# Editing a nanobody against ribonuclease P protein subunit p14

Target, ribonuclease P protein subunit p14: MPAPATSYERIVYKNPSEYHYMKVHLEFQDGGVGLTAAQFKQLLISALKDLFGEVDAALPLDVLTYEEKTLSAILRICSSGLVKLWSSLTLLGSYKGKNCAFRVIQVSPFLLALSGNSRELVLN

Starting nanobody, numbered sequentially along its chain: DVQLVESGGGLVQAGGSLRLSCAASGFTFSKALLYWGRQAPGKGREWVSGILIEYGLPAYASSVKGRFTISRDNAKNTLYLQMNNLKPEDTALYYCVKFPLDPRPDFRRRDRRVYWGQGTQVTVSS

The predicted pose of the binder on its target:
Amino acid sequence: MPAPATSYERIVYKNPSEYHYMKVHLEFQDGGVGLTAAQFKQLLISALKDLFGEVDAALPLDVLTYEEKTLSAILRICSSGLVKLWSSLTLLGSYKGKNCAFRVIQVSPFLLALSGNSRELVLN
Amino acid sequence: DVQLVESGGGLVQAGGSLRLSCAASGFTFSKALLYWGRQAPGKGREWVSGILIEYGLPAYASSVKGRFTISRDNAKNTLYLQMNNLKPEDTALYYCVKFPLDPRPDFRRRDRRVYWGQGTQVTVSS
Repeated sequence: MPAPATSYERIVYKNPSEYHYMKVHLEFQDGGVGLTAAQFKQLLISALKDLFGEVDAALPLDVLTYEEKTLSAILRICSSGLVKLWSSLTLLGSYKGKNCAFRVIQVSPFLLALSGNSRELVLN
Repeated sequence: DVQLVESGGGLVQAGGSLRLSCAASGFTFSKALLYWGRQAPGKGREWVSGILIEYGLPAYASSVKGRFTISRDNAKNTLYLQMNNLKPEDTALYYCVKFPLDPRPDFRRRDRRVYWGQGTQVTVSS
């Protein structure tokens, strides 16, 4: 057990977690842009492919929750893909000609660590 | 001023090993998102491996997974790439690269620059 590390490192077991969970928010400069859950996931997949190509972007990625009103989501990504996903989100700057940016709110190998409201996490 | 200075390249026989270093300055190293990229002659650039420094979380291109290991030393502001079982296909100019990490609420002030070092040559002979 990596006992001297931060709470994040301490939670990561000697058998590395198969998945990481990421809480994200998509923000538009001008507001008023809506995405369905399918469009949101396609945006994530496209961002990965644009940066790493088809082969290296083929990663297990799930949108566990999605709130259309706030454009907020909890994502599950295989742990080997977390850095690639994060990189793709930070470079993304537009959607259909509209300026936007992702904010990575929180990341954890444990789903329950992500929510200010743990009851929302249970719904998945 | 972001500076990324690579070293450790050289000529090595197939099956051999090299360790690349990248001395970094001009940004908060411990919070950075850093990559090794490479470009073989006559080919486009390729992402080799990346790391979220704060968390120690790596990523690898499928072509190098299991052979290359990315690591860092926060005290020295230095990024490393340990390259084992080298193949002639690994011959390339290797770059240390800084990705932007923090999204910003003020879109006018977003720093979306990707910063590249000058590179260090790795040549793998058969």

Nothing here is measured: the structures and the effects on binding are all computed predictions.

## Round 1: L33N

The binder's L33, in CDR1, rests against target S87. What happens when it becomes asparagine?

Prediction: The edit is predicted to be very harmful, and the starting design remains the running best. No reliable binding pose emerges. Asparagine is close to leucine in size but polar, so this position probably needs a nonpolar side chain.

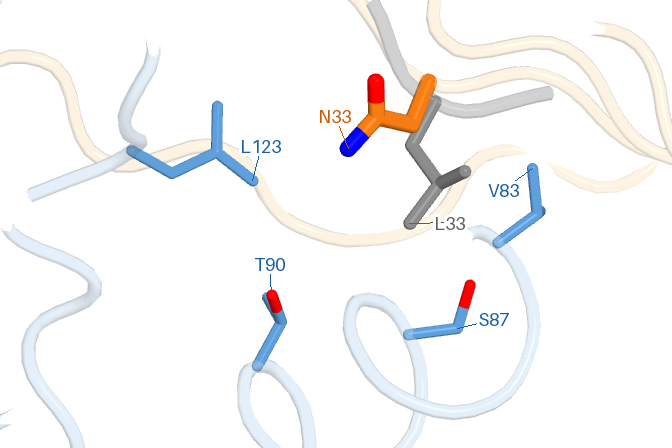
L33N near target V83, S87, T90 and L123, with the old side chain gray, the new one orange and target residues blue. In every panel, a dashed line is a polar contact in that particular model; the description keeps to bonds found in a majority of the models.

## Round 2: F99L/D102N/R108G

In CDR3, F99 touches target L51, S87 and L91, while D102 and R108 have no lasting contacts. How does changing them together fare?

Prediction: The combination is predicted to be helpful and becomes the running best. L99 sits against target S87, T90 and L91. N102 hydrogen-bonds through its backbone to target R103 and through its side chain to the backbone of target V104. G108 stays free, and the binder's Y35 loses target F52 and S87. A neutral amide may suit the target strand, though no edit is tested alone.

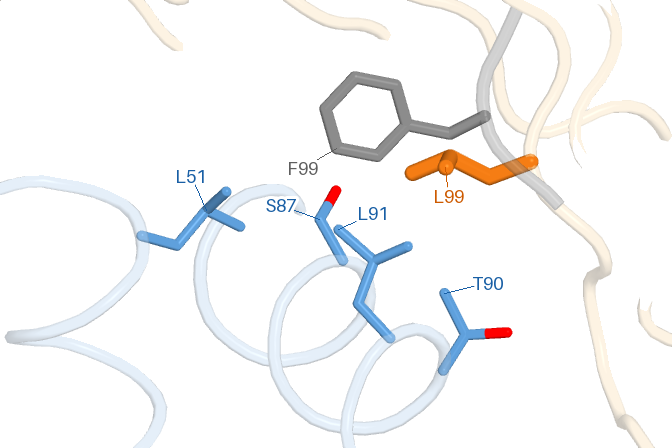
F99L with target L51, S87, T90 and L91.

## Round 3: N102F

Can phenylalanine replace CDR3's N102, which hydrogen-bonds to target R103 and V104?

Prediction: This swap is predicted to be harmful and is dropped. The ring lies against target W86 and V104, but the hydrogen bonds disappear. Nonpolar contact apparently cannot make up for them.

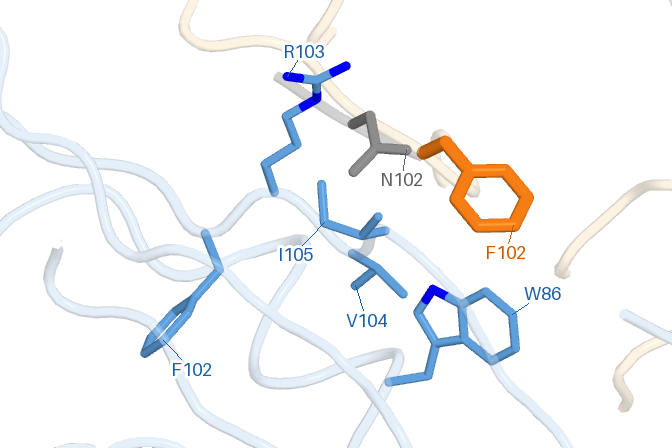
N102F with target W86, F102, R103, V104 and I105.

## Round 4: I51G/L52R/Y55L/L57R

In CDR2, I51 grazes target V83, L52 covers target L82, V83 and W86, Y55 meets target W86 and V107, and L57 touches target H20. What comes of replacing all four?

Prediction: Together the edits are predicted to be very harmful, so the running best stands. The binder can no longer be placed with confidence. Arginines may be costly to bury on this largely hydrophobic patch, and glycine may loosen the loop.

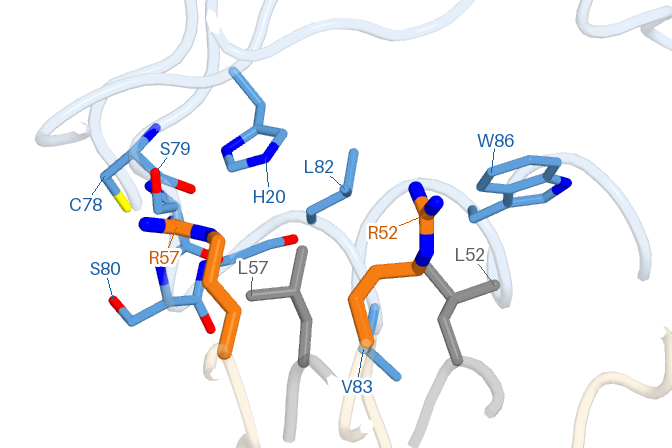
L52R and L57R, laid onto the earlier design's pose, near target H20, S79, L82, V83 and W86.

## Round 5: P105R

CDR3's P105 leans on target E27. What does arginine do here?

Prediction: It is predicted to be harmless but brings no gain, so proline stays. R105 lies near the like-charged target R103. The backbone of binder R104 gains a hydrogen bond to that residue, and binder F107 trades target N99 for E27. Gains and losses may cancel.

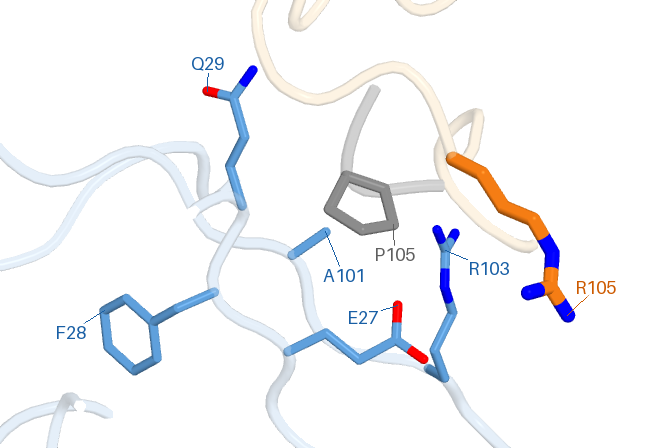
P105R with target E27, F28, Q29, A101 and R103.

## Round 6: L33Y/P58W/A59K/N102R

The binder's L33 now touches target W86, and N102 bonds to target R103 and V104. In CDR2, P58 skims target S80 and V83, while A59 contacts target V83 and K84. What if all four grow larger?

Prediction: The set is predicted to be severely harmful and is discarded. With no dependable pose, the cause is uncertain. Crowding is plausible, as is repulsion between the new lysine and target K84.

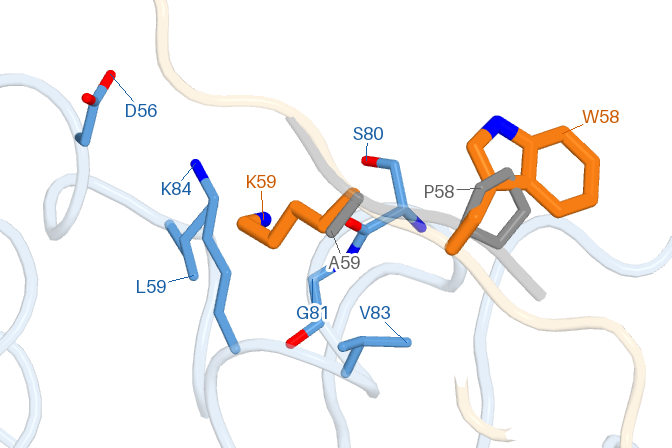
A59K and P58W, laid onto the earlier design's pose, near target D56, S80, V83 and K84.

## Round 7: N102M

How does flexible methionine compare with the binder's N102, which bonds to target R103 and V104?

Prediction: Methionine is predicted to be harmful, and asparagine stays. M102 only brushes target T90, which binder L99 no longer contacts. As with phenylalanine, losing the hydrogen bonds to the strand is the likely cost.

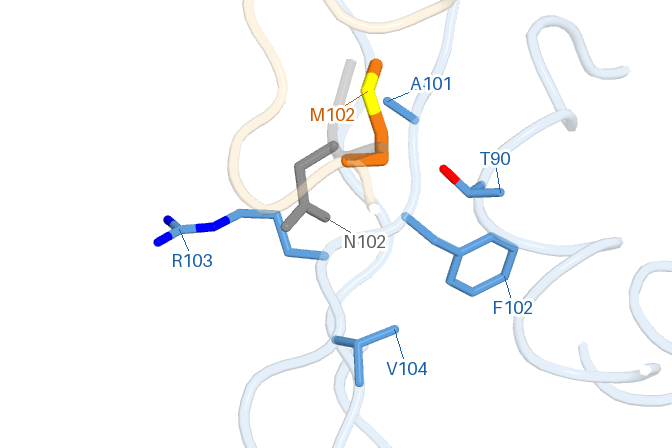
N102M with target T90, A101, F102, R103 and V104.

## Round 8: G50F

CDR2's G50 scarcely reaches target V83. What follows from giving it an aromatic ring?

Prediction: The edit is predicted to be harmful and is not kept. F50 contacts target F52, V83 and S87, but binder A59 loses target V83, and the backbones of binder Y60 and S62 lose hydrogen bonds to target K84 and D56. The ring may wedge that neighboring stretch away.

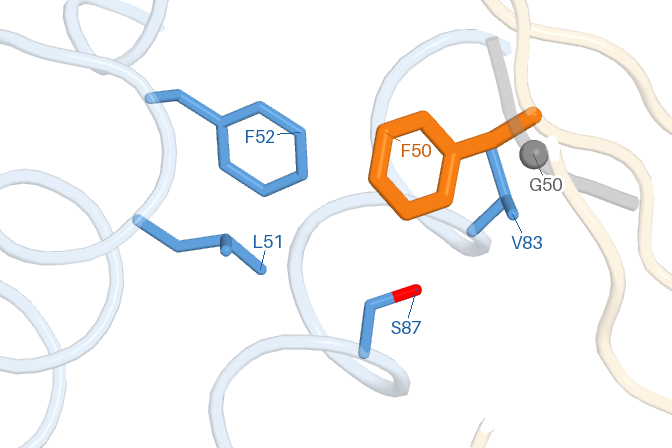
G50F with target L51, F52, V83 and S87.

## Round 9: Y35W

CDR1's Y35 has had no stable target contact since round 2. What does tryptophan change?

Prediction: This edit is predicted to be helpful and joins the running best. W35 nestles against target L51, F52, S87 and L91 and hydrogen-bonds to S87. The binder's L33 also regains target S87, although Y60 loses its bond to target K84. The larger ring probably fills a hydrophobic hollow while offering its NH to the serine.

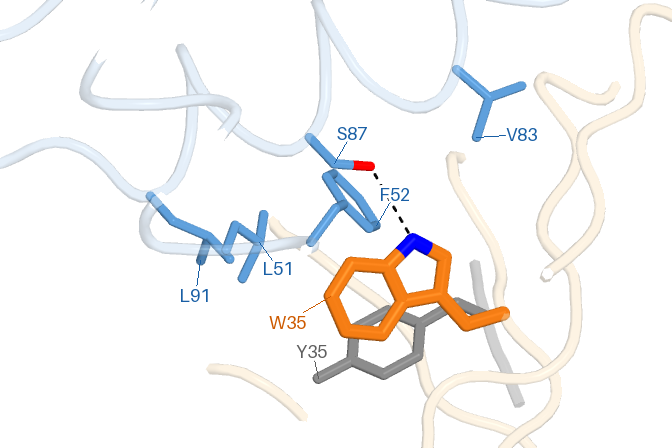
Y35W with target L51, F52, V83, S87 and L91.

## Round 10: L52M/Y55M/F107W/R112A

CDR2's L52 and Y55 together cover target L82, V83, W86 and V107. In CDR3, F107 lies on target F28, Q29 and N99 through A101, and R112 bonds to the backbone of target L92 and C100. How do their replacements fare?

Prediction: They are predicted to be harmless, with no real advantage, and the running best is unchanged. M52 keeps target W86, M55 meets target H20 and L82, and W107 covers much the same patch as before. A112 has no regular partner. Retained hydrophobic bulk may explain the tolerance.

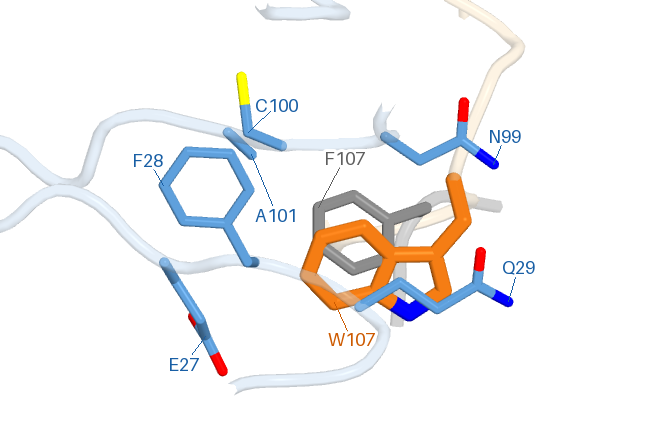
F107W with target E27, F28, Q29, N99, C100 and A101.

## Round 11: P58T/P100I/D106T/R109S

CDR2's P58 skims target S80 and V83. In CDR3, the backbone of P100 bonds to target T90, while D106 and R109 lack consistent contacts. What is the effect of editing these four?

Prediction: The group is predicted to be helpful and is carried forward. T58 remains marginal, I100 only grazes target T90, T106 reaches target Q29, and S109 stays free. The binder's R110 and R113 settle against target L91, and R113 bonds to the backbone of target T90 as R112 loses its bonds. Removing a proline may let CDR3 reseat itself, but no single edit can be credited.

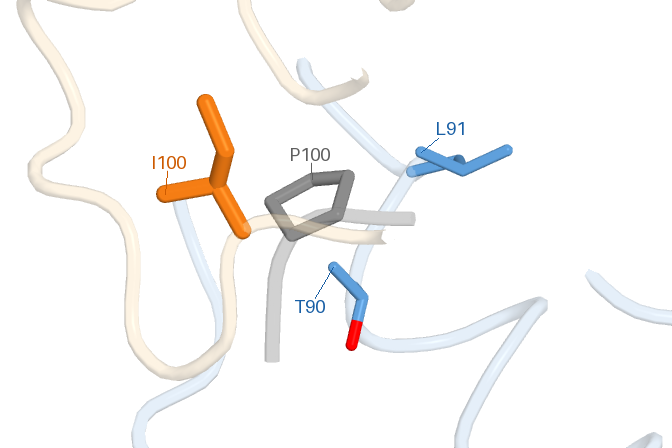
P100I with target T90 and L91.

## Round 12: L33F/I51F/P105Y

The binder's L33 touches target W86 and S87, I51 grazes target V83, and P105 now spans target E27, F28, Q29, C100 and A101. What if each becomes aromatic?

Prediction: The change is predicted to be harmful, leaving the running best in place. F33 adds target V83, but neither F51 nor Y105 holds a contact. The binder's F107 moves onto target E27, F28 and Q29, while L99 loses target L91. Giving up the proline's fit may contribute.

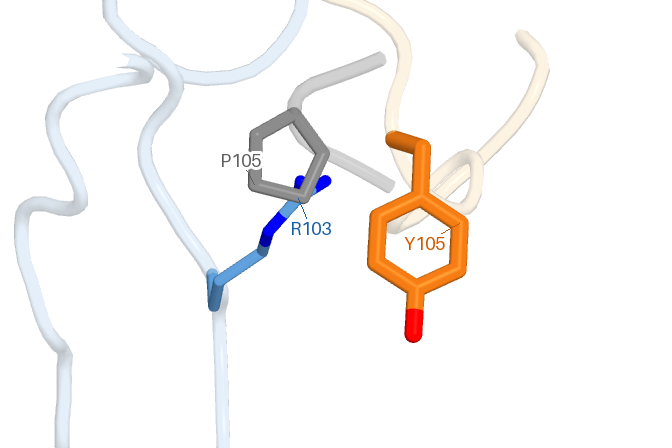
P105Y near target R103, with the old binder laid onto the new pose.

## Round 13: L57Q/L99H/N102Q

The binder's L57 contacts target H20, S79 and L82, L99 contacts target S87, T90 and L91, and N102 bonds to target R103 and V104. How do glutamines and a histidine compare?

Prediction: These edits are predicted to be very harmful and are set aside. The pose shifts: Q57 keeps only target S79, H99 hydrogen-bonds to target W86 and T90, and Q102 hardly reaches target R103. The binder's W35 loses its bond to target S87. Polar groups may suit the leucine sites poorly, and the longer amide may misalign with the strand.

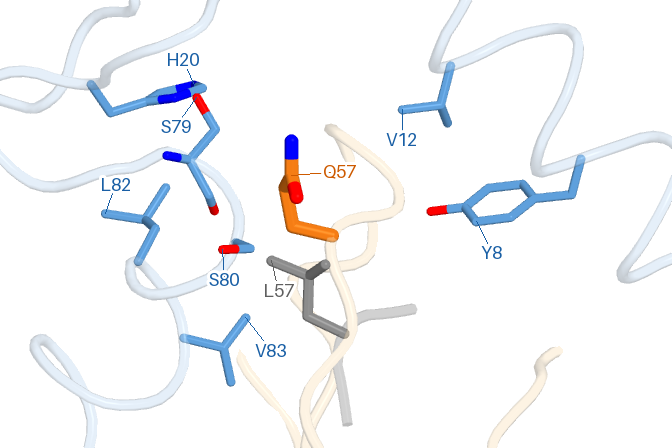
L57Q with target Y8, V12, H20, S79, S80, L82 and V83.

## Round 14: L33I/R104N/P105M/R110F

The binder's L33 rests on target W86 and S87. In CDR3, R104 brushes target A101 and R103, P105 covers the patch around target F28, and R110 meets target L91. What do these replacements bring?

Prediction: The result is predicted to be strongly harmful, and the running best holds. I33 keeps only target W86, N104 grazes target R103, M105 makes no lasting contact, and F110 retains target L91. As in round 12, binder L99 and T106 lose contacts. Both rounds alter positions 33 and 105, so either could be responsible.

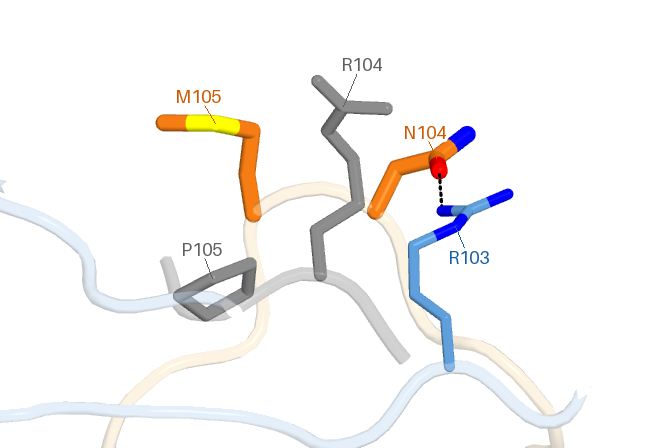
P105M and R104N near target R103, with the old binder laid onto the new pose.

## Round 15: L52Y/Y55F/T58S/P103E

In CDR2, L52 touches target L82, V83 and W86, Y55 touches target H20, W86 and V107, and T58 skims target S80 and V83. CDR3's P103 meets target T90 and bonds through its backbone to target R103. What happens when all four change?

Prediction: The combination is predicted to be harmful and is not adopted. The binder shifts, with Y52 on target L82, W86 and V107 and F55 on target H20 and P109. S58 and E103 make only glancing contact. Extra bulk at position 52 or loss of the proline's rigidity may explain the movement.

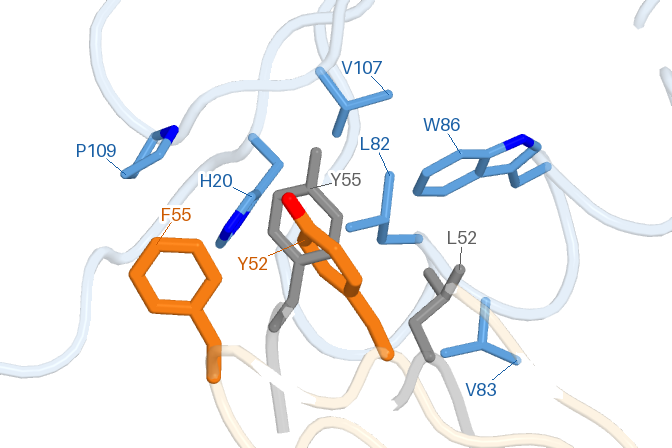
L52Y and Y55F with target H20, L82, V83, W86, V107 and P109.

## The resulting design

The overall best comes from round 11 and carries Y35W/P58T/F99L/P100I/D102N/D106T/R108G/R109S. It is predicted to be far better than the start, with a confidently modelled interface.

Final sequence: DVQLVESGGGLVQAGGSLRLSCAASGFTFSKALLWWGRQAPGKGREWVSGILIEYGLTAYASSVKGRFTISRDNAKNTLYLQMNNLKPEDTALYYCVKLILNPRPTFGSRDRRVYWGQGTQVTVSS

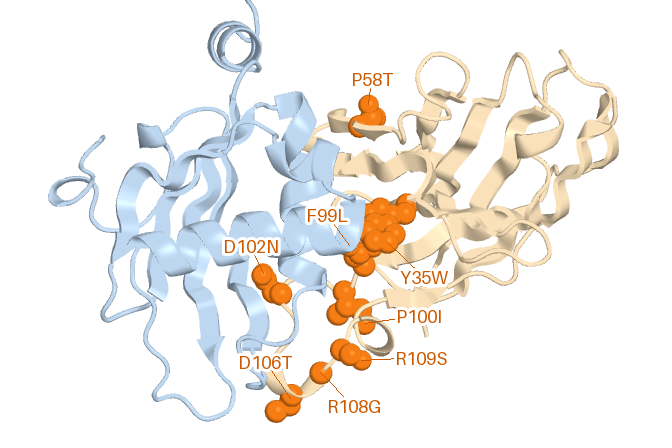
The final complex, with the target pale blue, the binder pale orange and side chains that differ from the start as orange spheres.

## What does this target want from a binder?

The predictions favor hydrophobic coverage of the target helix from L82 to L91 and of nearby L51 and F52. The binder supplies it with leucines at 33, 52, 57, 99 and 101, aromatic W47 and Y55, small A59, and W35, which is helpful on its own and also hydrogen-bonds to target S87.

In CDR3, they favor asparagine at 102 for hydrogen bonds to target R103 and V104. Prolines at binder positions 103 and 105 fit against the target in the final pose, and R113 bonds to the backbone of target T90, L92 and C100, though their individual importance is less certain.

They disfavor asparagine at binder position 33, phenylalanine at 50 and nonpolar replacements at 102. Combined edits also suggest avoiding charged or polar substitutes for the interface leucines. Added contacts appear to count for little when they displace existing packing or hydrogen bonds.